Substitutions in a minibinder against a Desulfomicrobium esterase

The target is an esterase from Desulfomicrobium.

Target sequence: MARVQIELPQAWLYRVRLAVRVSDVNYGGHLGNDRVLGLAHEARVMWLSSLGLSEKDVGGAGLIMADAALVFQAEAFLGDELDVDLGVTEVRRSGFELVYRLTRVSDRAEIAVVKTGMVCFDYAARKVARVTESFARLLGVQA

Starting binder: EEEDDDDEDLREIFERRMKKMRELVEAALRNPSDREVLFKWYLGDKPIYEIRIRGNKIRIREIRRR

Here is the predicted structure of the unmutated complex.
Amino acid sequence: MARVQIELPQAWLYRVRLAVRVSDVNYGGHLGNDRVLGLAHEARVMWLSSLGLSEKDVGGAGLIMADAALVFQAEAFLGDELDVDLGVTEVRRSGFELVYRLTRVSDRAEIAVVKTGMVCFDYAARKVARVTESFARLLGVQA
Amino acid sequence: EEEDDDDEDLREIFERRMKKMRELVEAALRNPSDREVLFKWYLGDKPIYEIRIRGNKIRIREIRRR
């Protein structure tokens, strides 16, 4: 029996703790599904910042998100604290896959798993760029 | 084997990734769950398609420009 599952990485590269805030919830106080991707984005920005990088510069190129898959396991609510684990599951010549696991701190409930397809991109030329050797080393992969 | 995707434009990336994720969409439809699954695709920074699946209900949203 095949179900939709996001394959988790062998090791997590980064963890950040984020709170579910008023701007993240709908009328019922539930974390909105669209806001889960926002929390993943925040974690990605913080991860890159911890490496001295940004989405506009990962060693000479920027990043774009080409697609995302989100599997929701449980609801989160205003005031919940979530650990966001971030790791890499695949690296290609011009892109890589990031996986994010969102876990509620108080009870360790898995809230969601997210996968974003990332592509290295030259914003000025508006064209695809290669994953640089310097960035590939940070991902744990030789280019 | 590595893909030669550093020669691709944004449209080619979008189309290839739509095809690659089709299997996941089909799996979600074959094996319904009470939990929602959400797929999104982008062209550059612009959202183009969104598919939401919960149980046997599917909602597709296409973003169009004038």
């Amino acid at each position: 029996m095949a179900r939709v599952q996001i394959e988790l990485p062998q090791a997590w590269l980064y963890r950040v703790r984020l709170a579910v805030r008023v701007s993240d919830v709908n009328y019922g106080g539930h974390l909105g599904n669209d806001r889960v991707l926002g929390l993943a984005h925040e974690a990605r920005v913080m991860w890159l910042s911890s490496l001295g990088l940004s989405e506009k510069d990962v060693g000479g190129a920027g990043l774009i998100m080409a697609d995302a898959a989100l599997v929701f396991q449980a609801e989160a609510f205003l005031g919940d604290e979530l650990d966001v684990d971030l790791g890499v599951t695949e690296v290609r010549r011009s892109g890589f896959e990031l996986v994010y696991r969102l876990t509620r701190v108080s009870d360790r409930a898995e809230i969601a798993v997210v996968k974003t397809g990332m592509v290295c991109f030259d914003y000025a030329a508006r064209k695809v760029a290669r994953v640089t050797e310097s960035f590939a080393r940070l991902l744990g992969v030789q280019a | 084997e590595e893909e030669d995707d550093d020669d691709e434009d944004l449209r080619e990336i979008f189309e290839r990734r739509m095809k690659k994720m089709r299997e996941l969409v089909e799996a979600a439809l074959r094996n319904p769950s009470d939990r929602e699954v959400l797929f999104k695709w982008y062209l550059g920074d612009k959202p183009i398609y969104e598919i939401r699946i919960r149980g046997n209900k599917i909602r597709i949203r296409e973003i169009r420009r004038r």

Everything said here about structures and binding comes from computed predictions rather than measurements.

With the starting binder as the template, the first mutant changes aspartate 5 to tryptophan and aspartate 6 to threonine. Asp5 only grazes the target, while Asp6 forms a salt bridge with target Arg130. The pair is predicted to be harmful. Neither new residue holds a steady contact and the binder shifts, possibly because that salt bridge helped anchor its acidic tail.

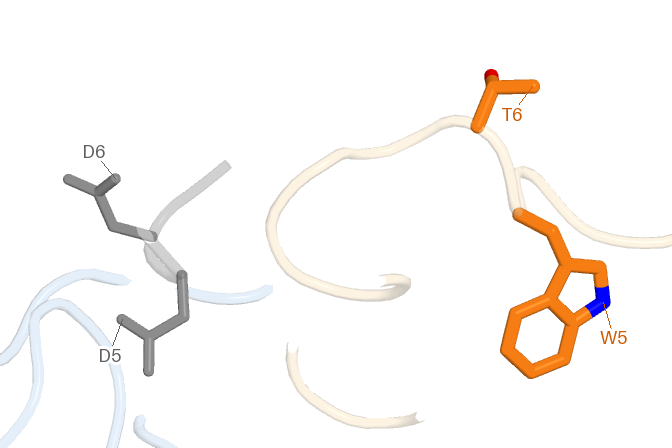
Aspartate 5 to tryptophan and aspartate 6 to threonine, old binder overlaid on the new pose, with old side chains gray, new ones orange and target residues blue (none is close enough to draw here). Throughout, dashed lines are the polar contacts of just the one model drawn; some don't hold up in repeat predictions, and the text doesn't count them.

Next come arginine 17 to leucine and arginine 52 to glutamate. Arg17, on the binder's helix, makes salt bridges with target Asp67 and Glu97, whereas Arg52 just brushes target Asn33. This is predicted to be very harmful. No reliable pose emerges; losing the bridges is the likelier cause, though Glu52 may contribute.

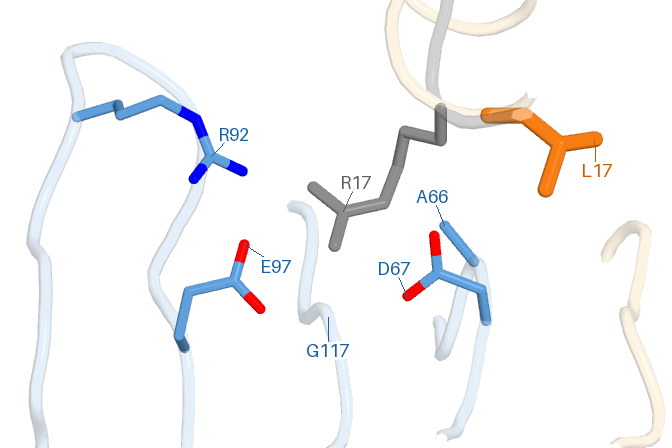
Arginine 17 to leucine, overlaid on the template's pose, near target Asp67 and Glu97.

In the binder's first strand, leucine 38 goes to isoleucine and lysine 40 to leucine. Leu38 rests against target Leu70 and Phe72, Lys40 against target Leu37, and their backbones hydrogen-bond to target Leu70 and Ala68 respectively. The mutant is predicted to be helpful and becomes the template. Ile38 keeps the old contacts, and Leu40 now packs against Ala68 with its backbone bond intact. Isoleucine's preference for strands and leucine's fit to a nonpolar patch could each explain the gain.

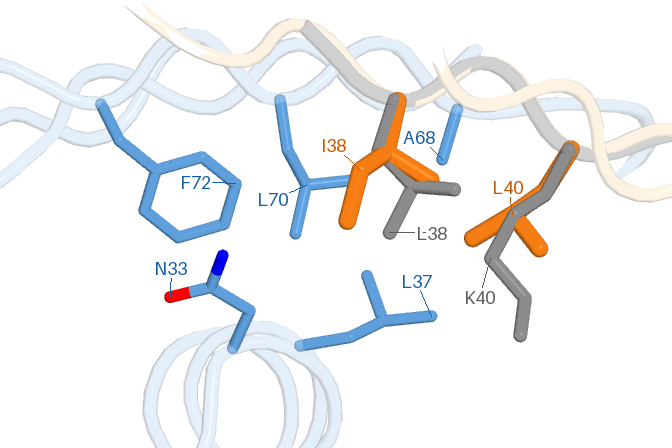
Leucine 38 to isoleucine and lysine 40 to leucine, with target Leu37, Ala68, Leu70 and Phe72.

Another mutant combines glutamate 8 to glutamine with tyrosine 42 to phenylalanine. Glu8 skims target Val128; Tyr42 lies against target Met65 and Ala66, pairing with the latter's backbone. These substitutions are predicted to be harmless but no improvement, so the template stays. Phe42 retains those contacts and reaches target Asp67, suggesting that the hydroxyl is dispensable.

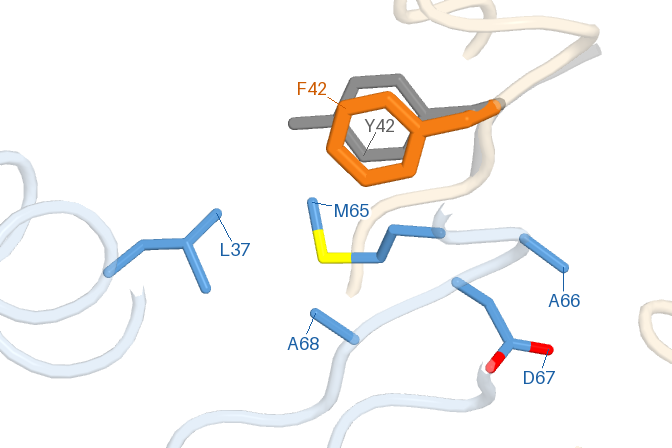
Tyrosine 42 to phenylalanine, beside target Met65, Ala66 and Asp67.

Alanine 28 to valine and asparagine 31 to serine alter residues touching target Val4 and Ala2, respectively. The predicted effect is neutral. Both replacements keep the same partners, so this edge of the interface seems tolerant.

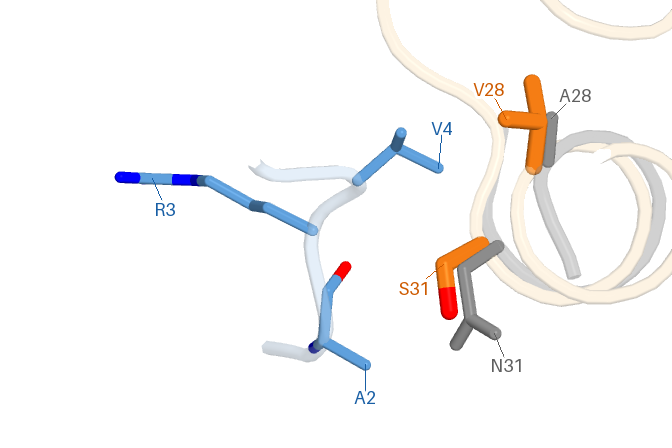
Alanine 28 to valine and asparagine 31 to serine, near target Ala2, Arg3 and Val4.

Now arginine 17 goes to serine and leucine 40 to threonine, replacing the residues that bridge the target's acids and cover its Ala68. The combination is predicted to be severely harmful. Ser17 hydrogen-bonds to target Asp67 but makes no salt bridge, and Thr40 keeps only its backbone bond. Lost charge pairing and lost nonpolar packing may both count.

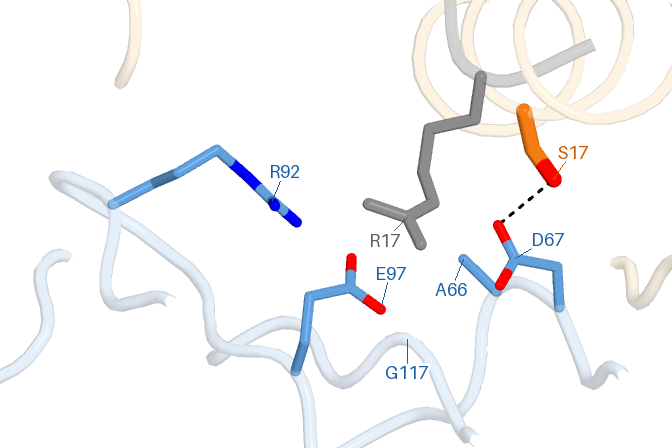
Arginine 17 to serine, facing target Asp67 and Glu97.

Glutamate 2 to leucine comes with leucine 10 to isoleucine. Glu2 hardly meets target Arg93, while Leu10 nestles among target Ile64, Phe121 and Val128. Together they are predicted to be harmful. Leu2 picks up target Val91 and Arg92, but Ile10 loses Phe121. Isoleucine's shape may suit this patch less well, although the tail's lost charge could also matter.

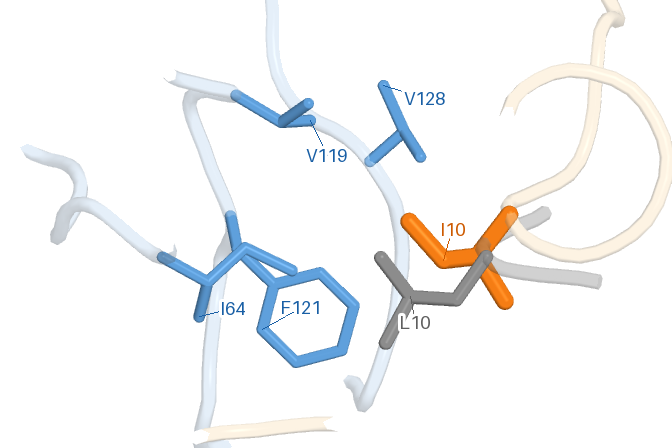
Leucine 10 to isoleucine, among target Ile64, Phe121 and Val128.

The next substitutions are leucine 24 to methionine and asparagine 31 to phenylalanine. Leu24 grazes target Val4, and Asn31 touches target Ala2. They are predicted to be harmless, without any gain. Met24 remains marginal and Phe31 adds target Arg3, so extra contact at the target's N terminus apparently buys little here.

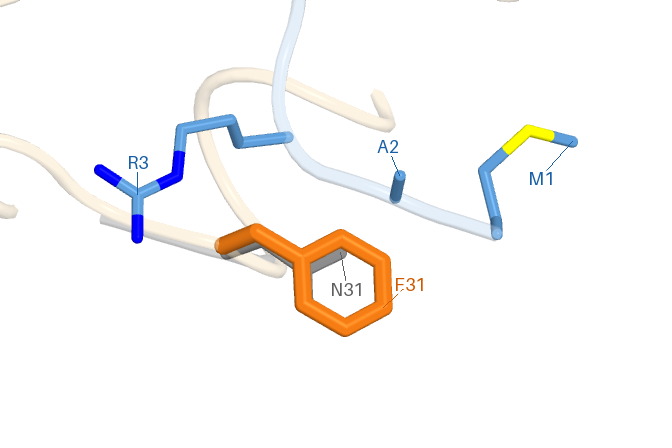
Asparagine 31 to phenylalanine, beside target Met1, Ala2 and Arg3.

Isoleucine 38 is then returned to leucine, alongside tyrosine 42 to aspartate. The template residues cover target Leu70 and Phe72, and Met65 and Ala66, respectively. This mutant is predicted to be very harmful. Leu38 makes the same contacts as isoleucine, but Asp42 keeps only the backbone bond. Suspicion falls mainly on trading a ring for a charge over nonpolar residues.

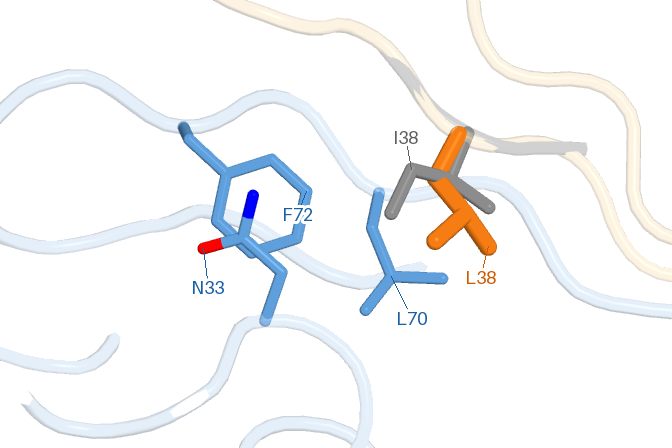
Isoleucine 38 to leucine, with target Asn33, Leu70 and Phe72.

Arginine 17 to aspartate reverses the charge facing target Asp67 and Glu97, while valine 37 to tryptophan enlarges a residue resting on target Val71. The result is predicted to be strongly harmful. Trp37 spreads onto target Val4, Gln5 and Ile6, but Asp17 sits against the like-charged Asp67, and repulsion probably outweighs any added packing.

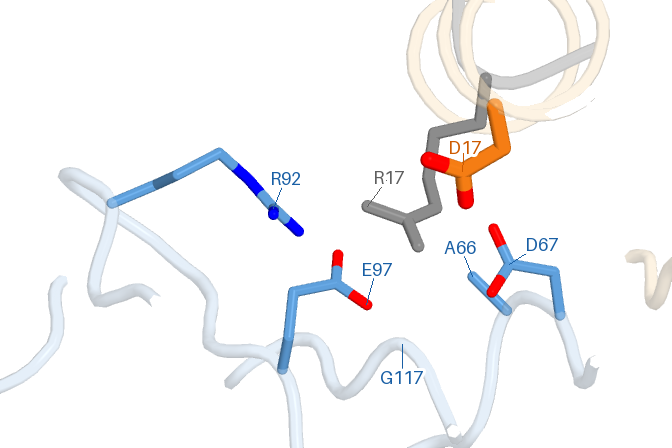
Arginine 17 to aspartate, near target Asp67, Arg92 and Glu97.

Isoleucine 13 to leucine is paired with glutamate 36 to tyrosine. Ile13 contacts target Val119 and Val128; Glu36 hydrogen-bonds to target Asn33 and pairs with the backbone of Phe72. In the prediction, the pair is harmless and leaves the design about level. Leu13 adds target Ile64 and Ala66 as binder Leu10 loses Ile64 and Val128, and Tyr36 trades the Asn33 bond for packing. Gains and losses may simply cancel.

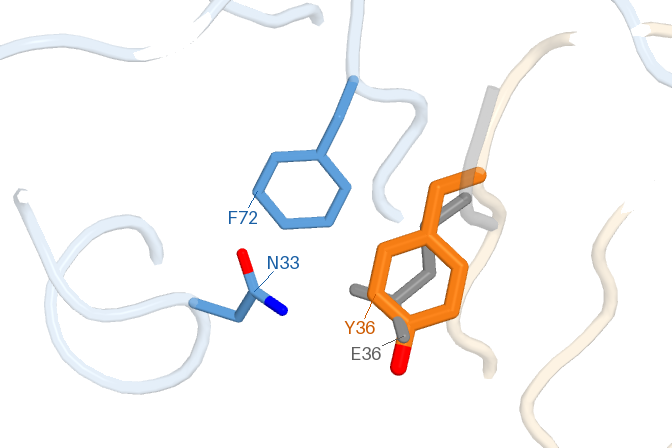
Glutamate 36 to tyrosine, beside target Asn33 and Phe72.

Then come asparagine 31 to leucine and leucine 40 to tyrosine, at positions touching target Ala2 and Ala68. This is predicted to be harmful. Leu31 moves to target Arg3, Tyr40 adds target Leu37 and Leu70, and binder Ala28 leaves target Val4. The contacts offer no clear explanation, though the earlier tolerance at position 31 points toward the bulkier Tyr40.

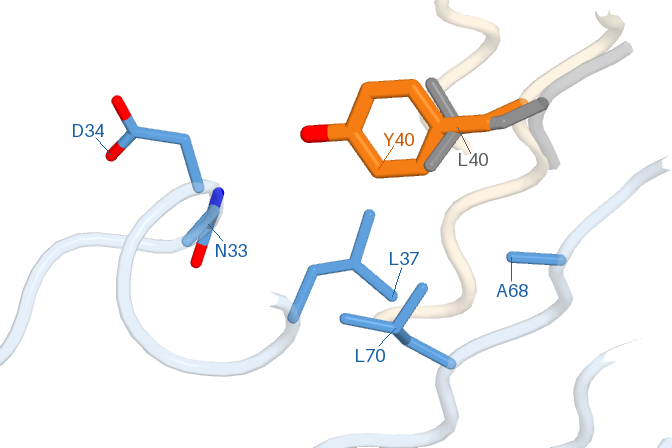
Leucine 40 to tyrosine, with target Leu37, Ala68 and Leu70.

Arginine 17 to tryptophan and glutamate 36 to leucine replace the partners of the target's acidic pair and of its Asn33. The predicted effect is harmful. Trp17 only skims target Asp67, and Leu36 packs against target Phe72 without bonding to Asn33. Tyr36 gave up that bond at no net cost, so the missing arginine is the better suspect.

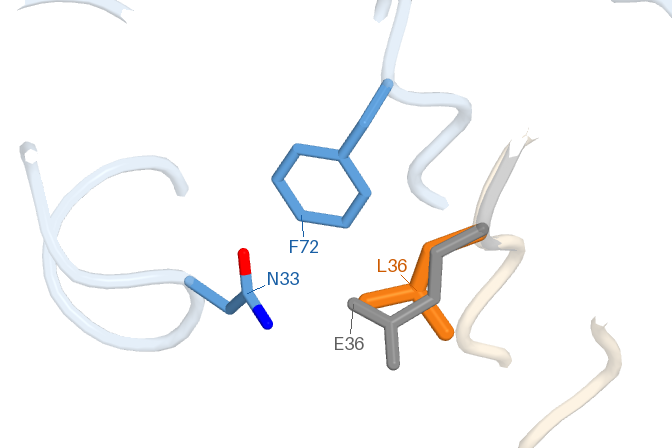
Glutamate 36 to leucine, near target Asn33 and Phe72.

Another pairing is glutamate 2 to tyrosine, at the fringe near target Arg93, with leucine 40 to glutamate, over target Ala68. It is predicted to be extremely harmful. The binder finds no dependable pose. A carboxylate plausibly suits this nonpolar spot badly, but Tyr2 cannot be excluded.

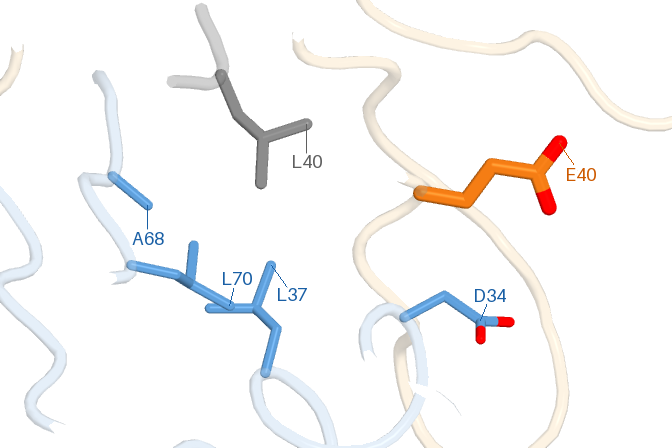
Leucine 40 to glutamate, overlaid on the template's pose, near target Asp34, Leu37, Ala68 and Leu70.

Glutamate 2 to tyrosine appears again, now with isoleucine 38 to histidine, at the residue that covers target Leu70 and Phe72. This too is predicted to be very harmful. The pose shifts, Tyr2 has no steady partner, and His38 keeps Phe72 but loses Leu70, backbone bonding included. Disrupted strand pairing is a likely cause, although every mutant replacing Glu2 has also fared worse.

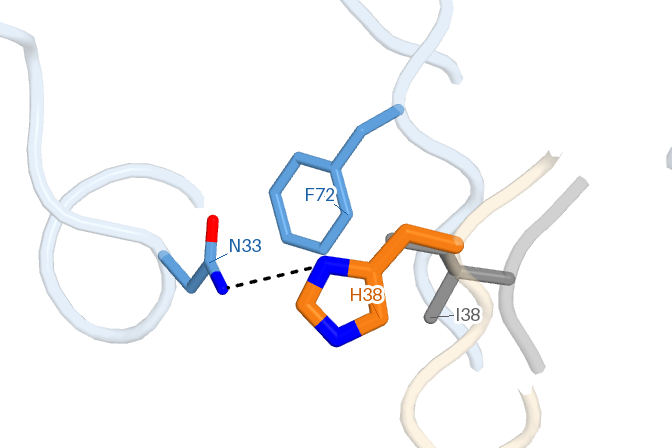
Isoleucine 38 to histidine, old binder overlaid on the new pose, with target Asn33 and Phe72.

Glutamate 1 to asparagine and alanine 27 to glutamate change residues with no steady hold on the target. The mutant is predicted to be helpful and takes over as the template. Asn1 stays free, Glu27 brushes target Arg3 and Val4, and binder Asp6 gains a salt bridge to target Arg93. Attraction between Glu27 and Arg3 might contribute, but the contacts do not settle which substitution matters.

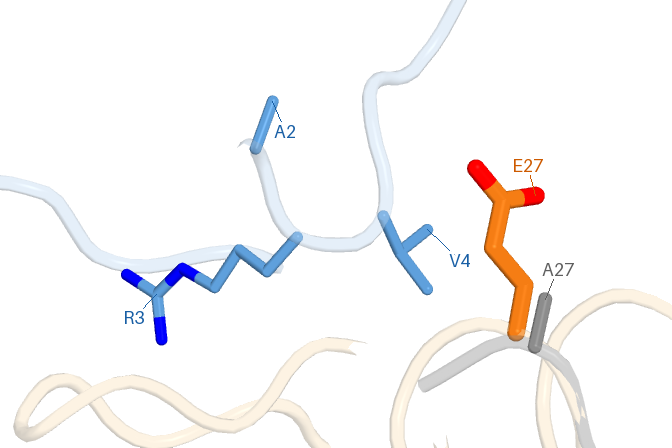
Alanine 27 to glutamate, near target Ala2, Arg3 and Val4.

Aspartate 4 to tryptophan accompanies tyrosine 42 to leucine. The backbone of Asp4 hydrogen-bonds to target Arg93, and Tyr42 covers target Met65 and Ala66. The pair is predicted to be harmful. Trp4 leans on Arg93 without the bond, while Leu42 keeps the old partners. Either the lost tail interaction or the lost ring could be responsible.

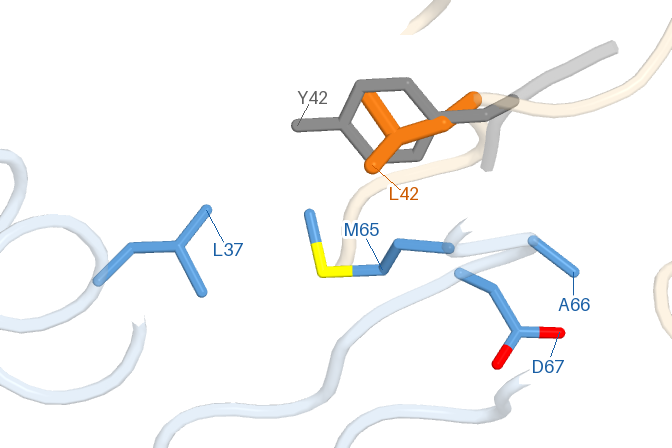
Tyrosine 42 to leucine, with target Met65, Ala66 and Asp67.

Glutamate 8 goes to isoleucine and phenylalanine 39 to isoleucine. Glu8 grazes target Val128, and Phe39 sits on target Ala69. These substitutions are predicted to be highly harmful. Ile8 remains peripheral, while Ile39 scarcely reaches target Ala68 and Ala69. Covering such small residues probably takes a large side chain.

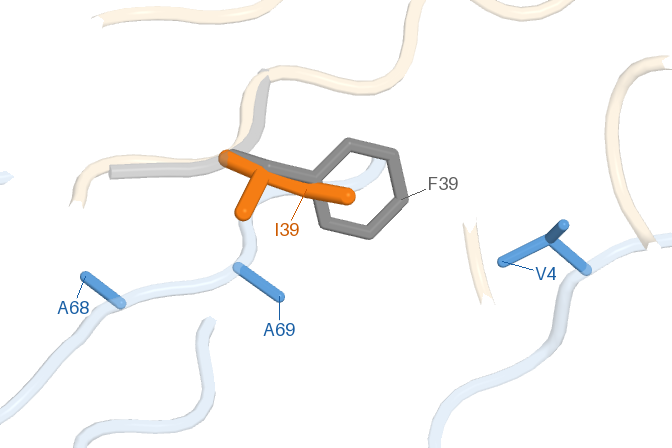
Phenylalanine 39 to isoleucine, near target Val4, Ala68 and Ala69.

Arginine 17 to alanine and phenylalanine 39 to tyrosine alter the contacts with the target's acidic pair and its Ala69. The outcome is predicted to be very harmful. Tyr39 keeps Ala69 and hydrogen-bonds to target Asp67, but Ala17 hardly reaches Asp67 and the pose shifts. The lost salt bridges fit the earlier pattern, leaving tyrosine's own effect unclear.

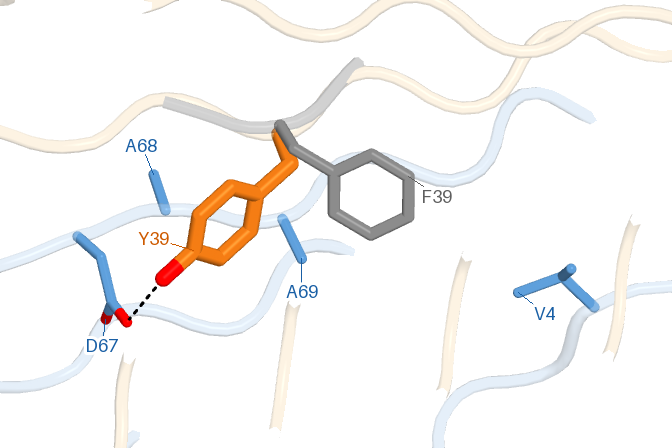
Phenylalanine 39 to tyrosine, beside target Asp67 and Ala69.

The best design overall is predicted to improve on the start, with a confidently modelled interface. It carries glutamate 1 to asparagine, alanine 27 to glutamate, leucine 38 to isoleucine and lysine 40 to leucine.

Final binder: NEEDDDDEDLREIFERRMKKMRELVEEALRNPSDREVIFLWYLGDKPIYEIRIRGNKIRIREIRRR

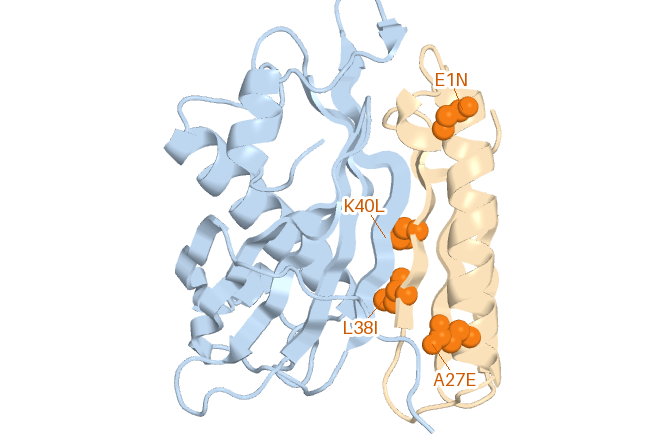
The final complex, target pale blue and binder pale orange, with side chains that differ from the start as orange spheres.

The predictions favor a binder whose positions 36, 38, 40 and 42 pair by backbone with the target strand from Ala66 to Phe72. The preferred side chains there are isoleucine at 38, phenylalanine at 39, leucine at 40 and tyrosine or phenylalanine at 42. On the helix, they favor Arg17 facing target Asp67 and Glu97, with Leu10 and an aliphatic residue at 13 on the nonpolar patch around target Val119, Phe121 and Val128. The tail does best staying acidic near target Arg93 and Arg130, and an acid at 27 may suit target Arg3.

They argue against replacing Arg17, putting acids at 40 or 42, introducing histidine at 38, shrinking Phe39 or swapping tail acids for bulky nonpolar residues. Since every mutant carries two substitutions, each preference is an inference, with Arg17 the best supported.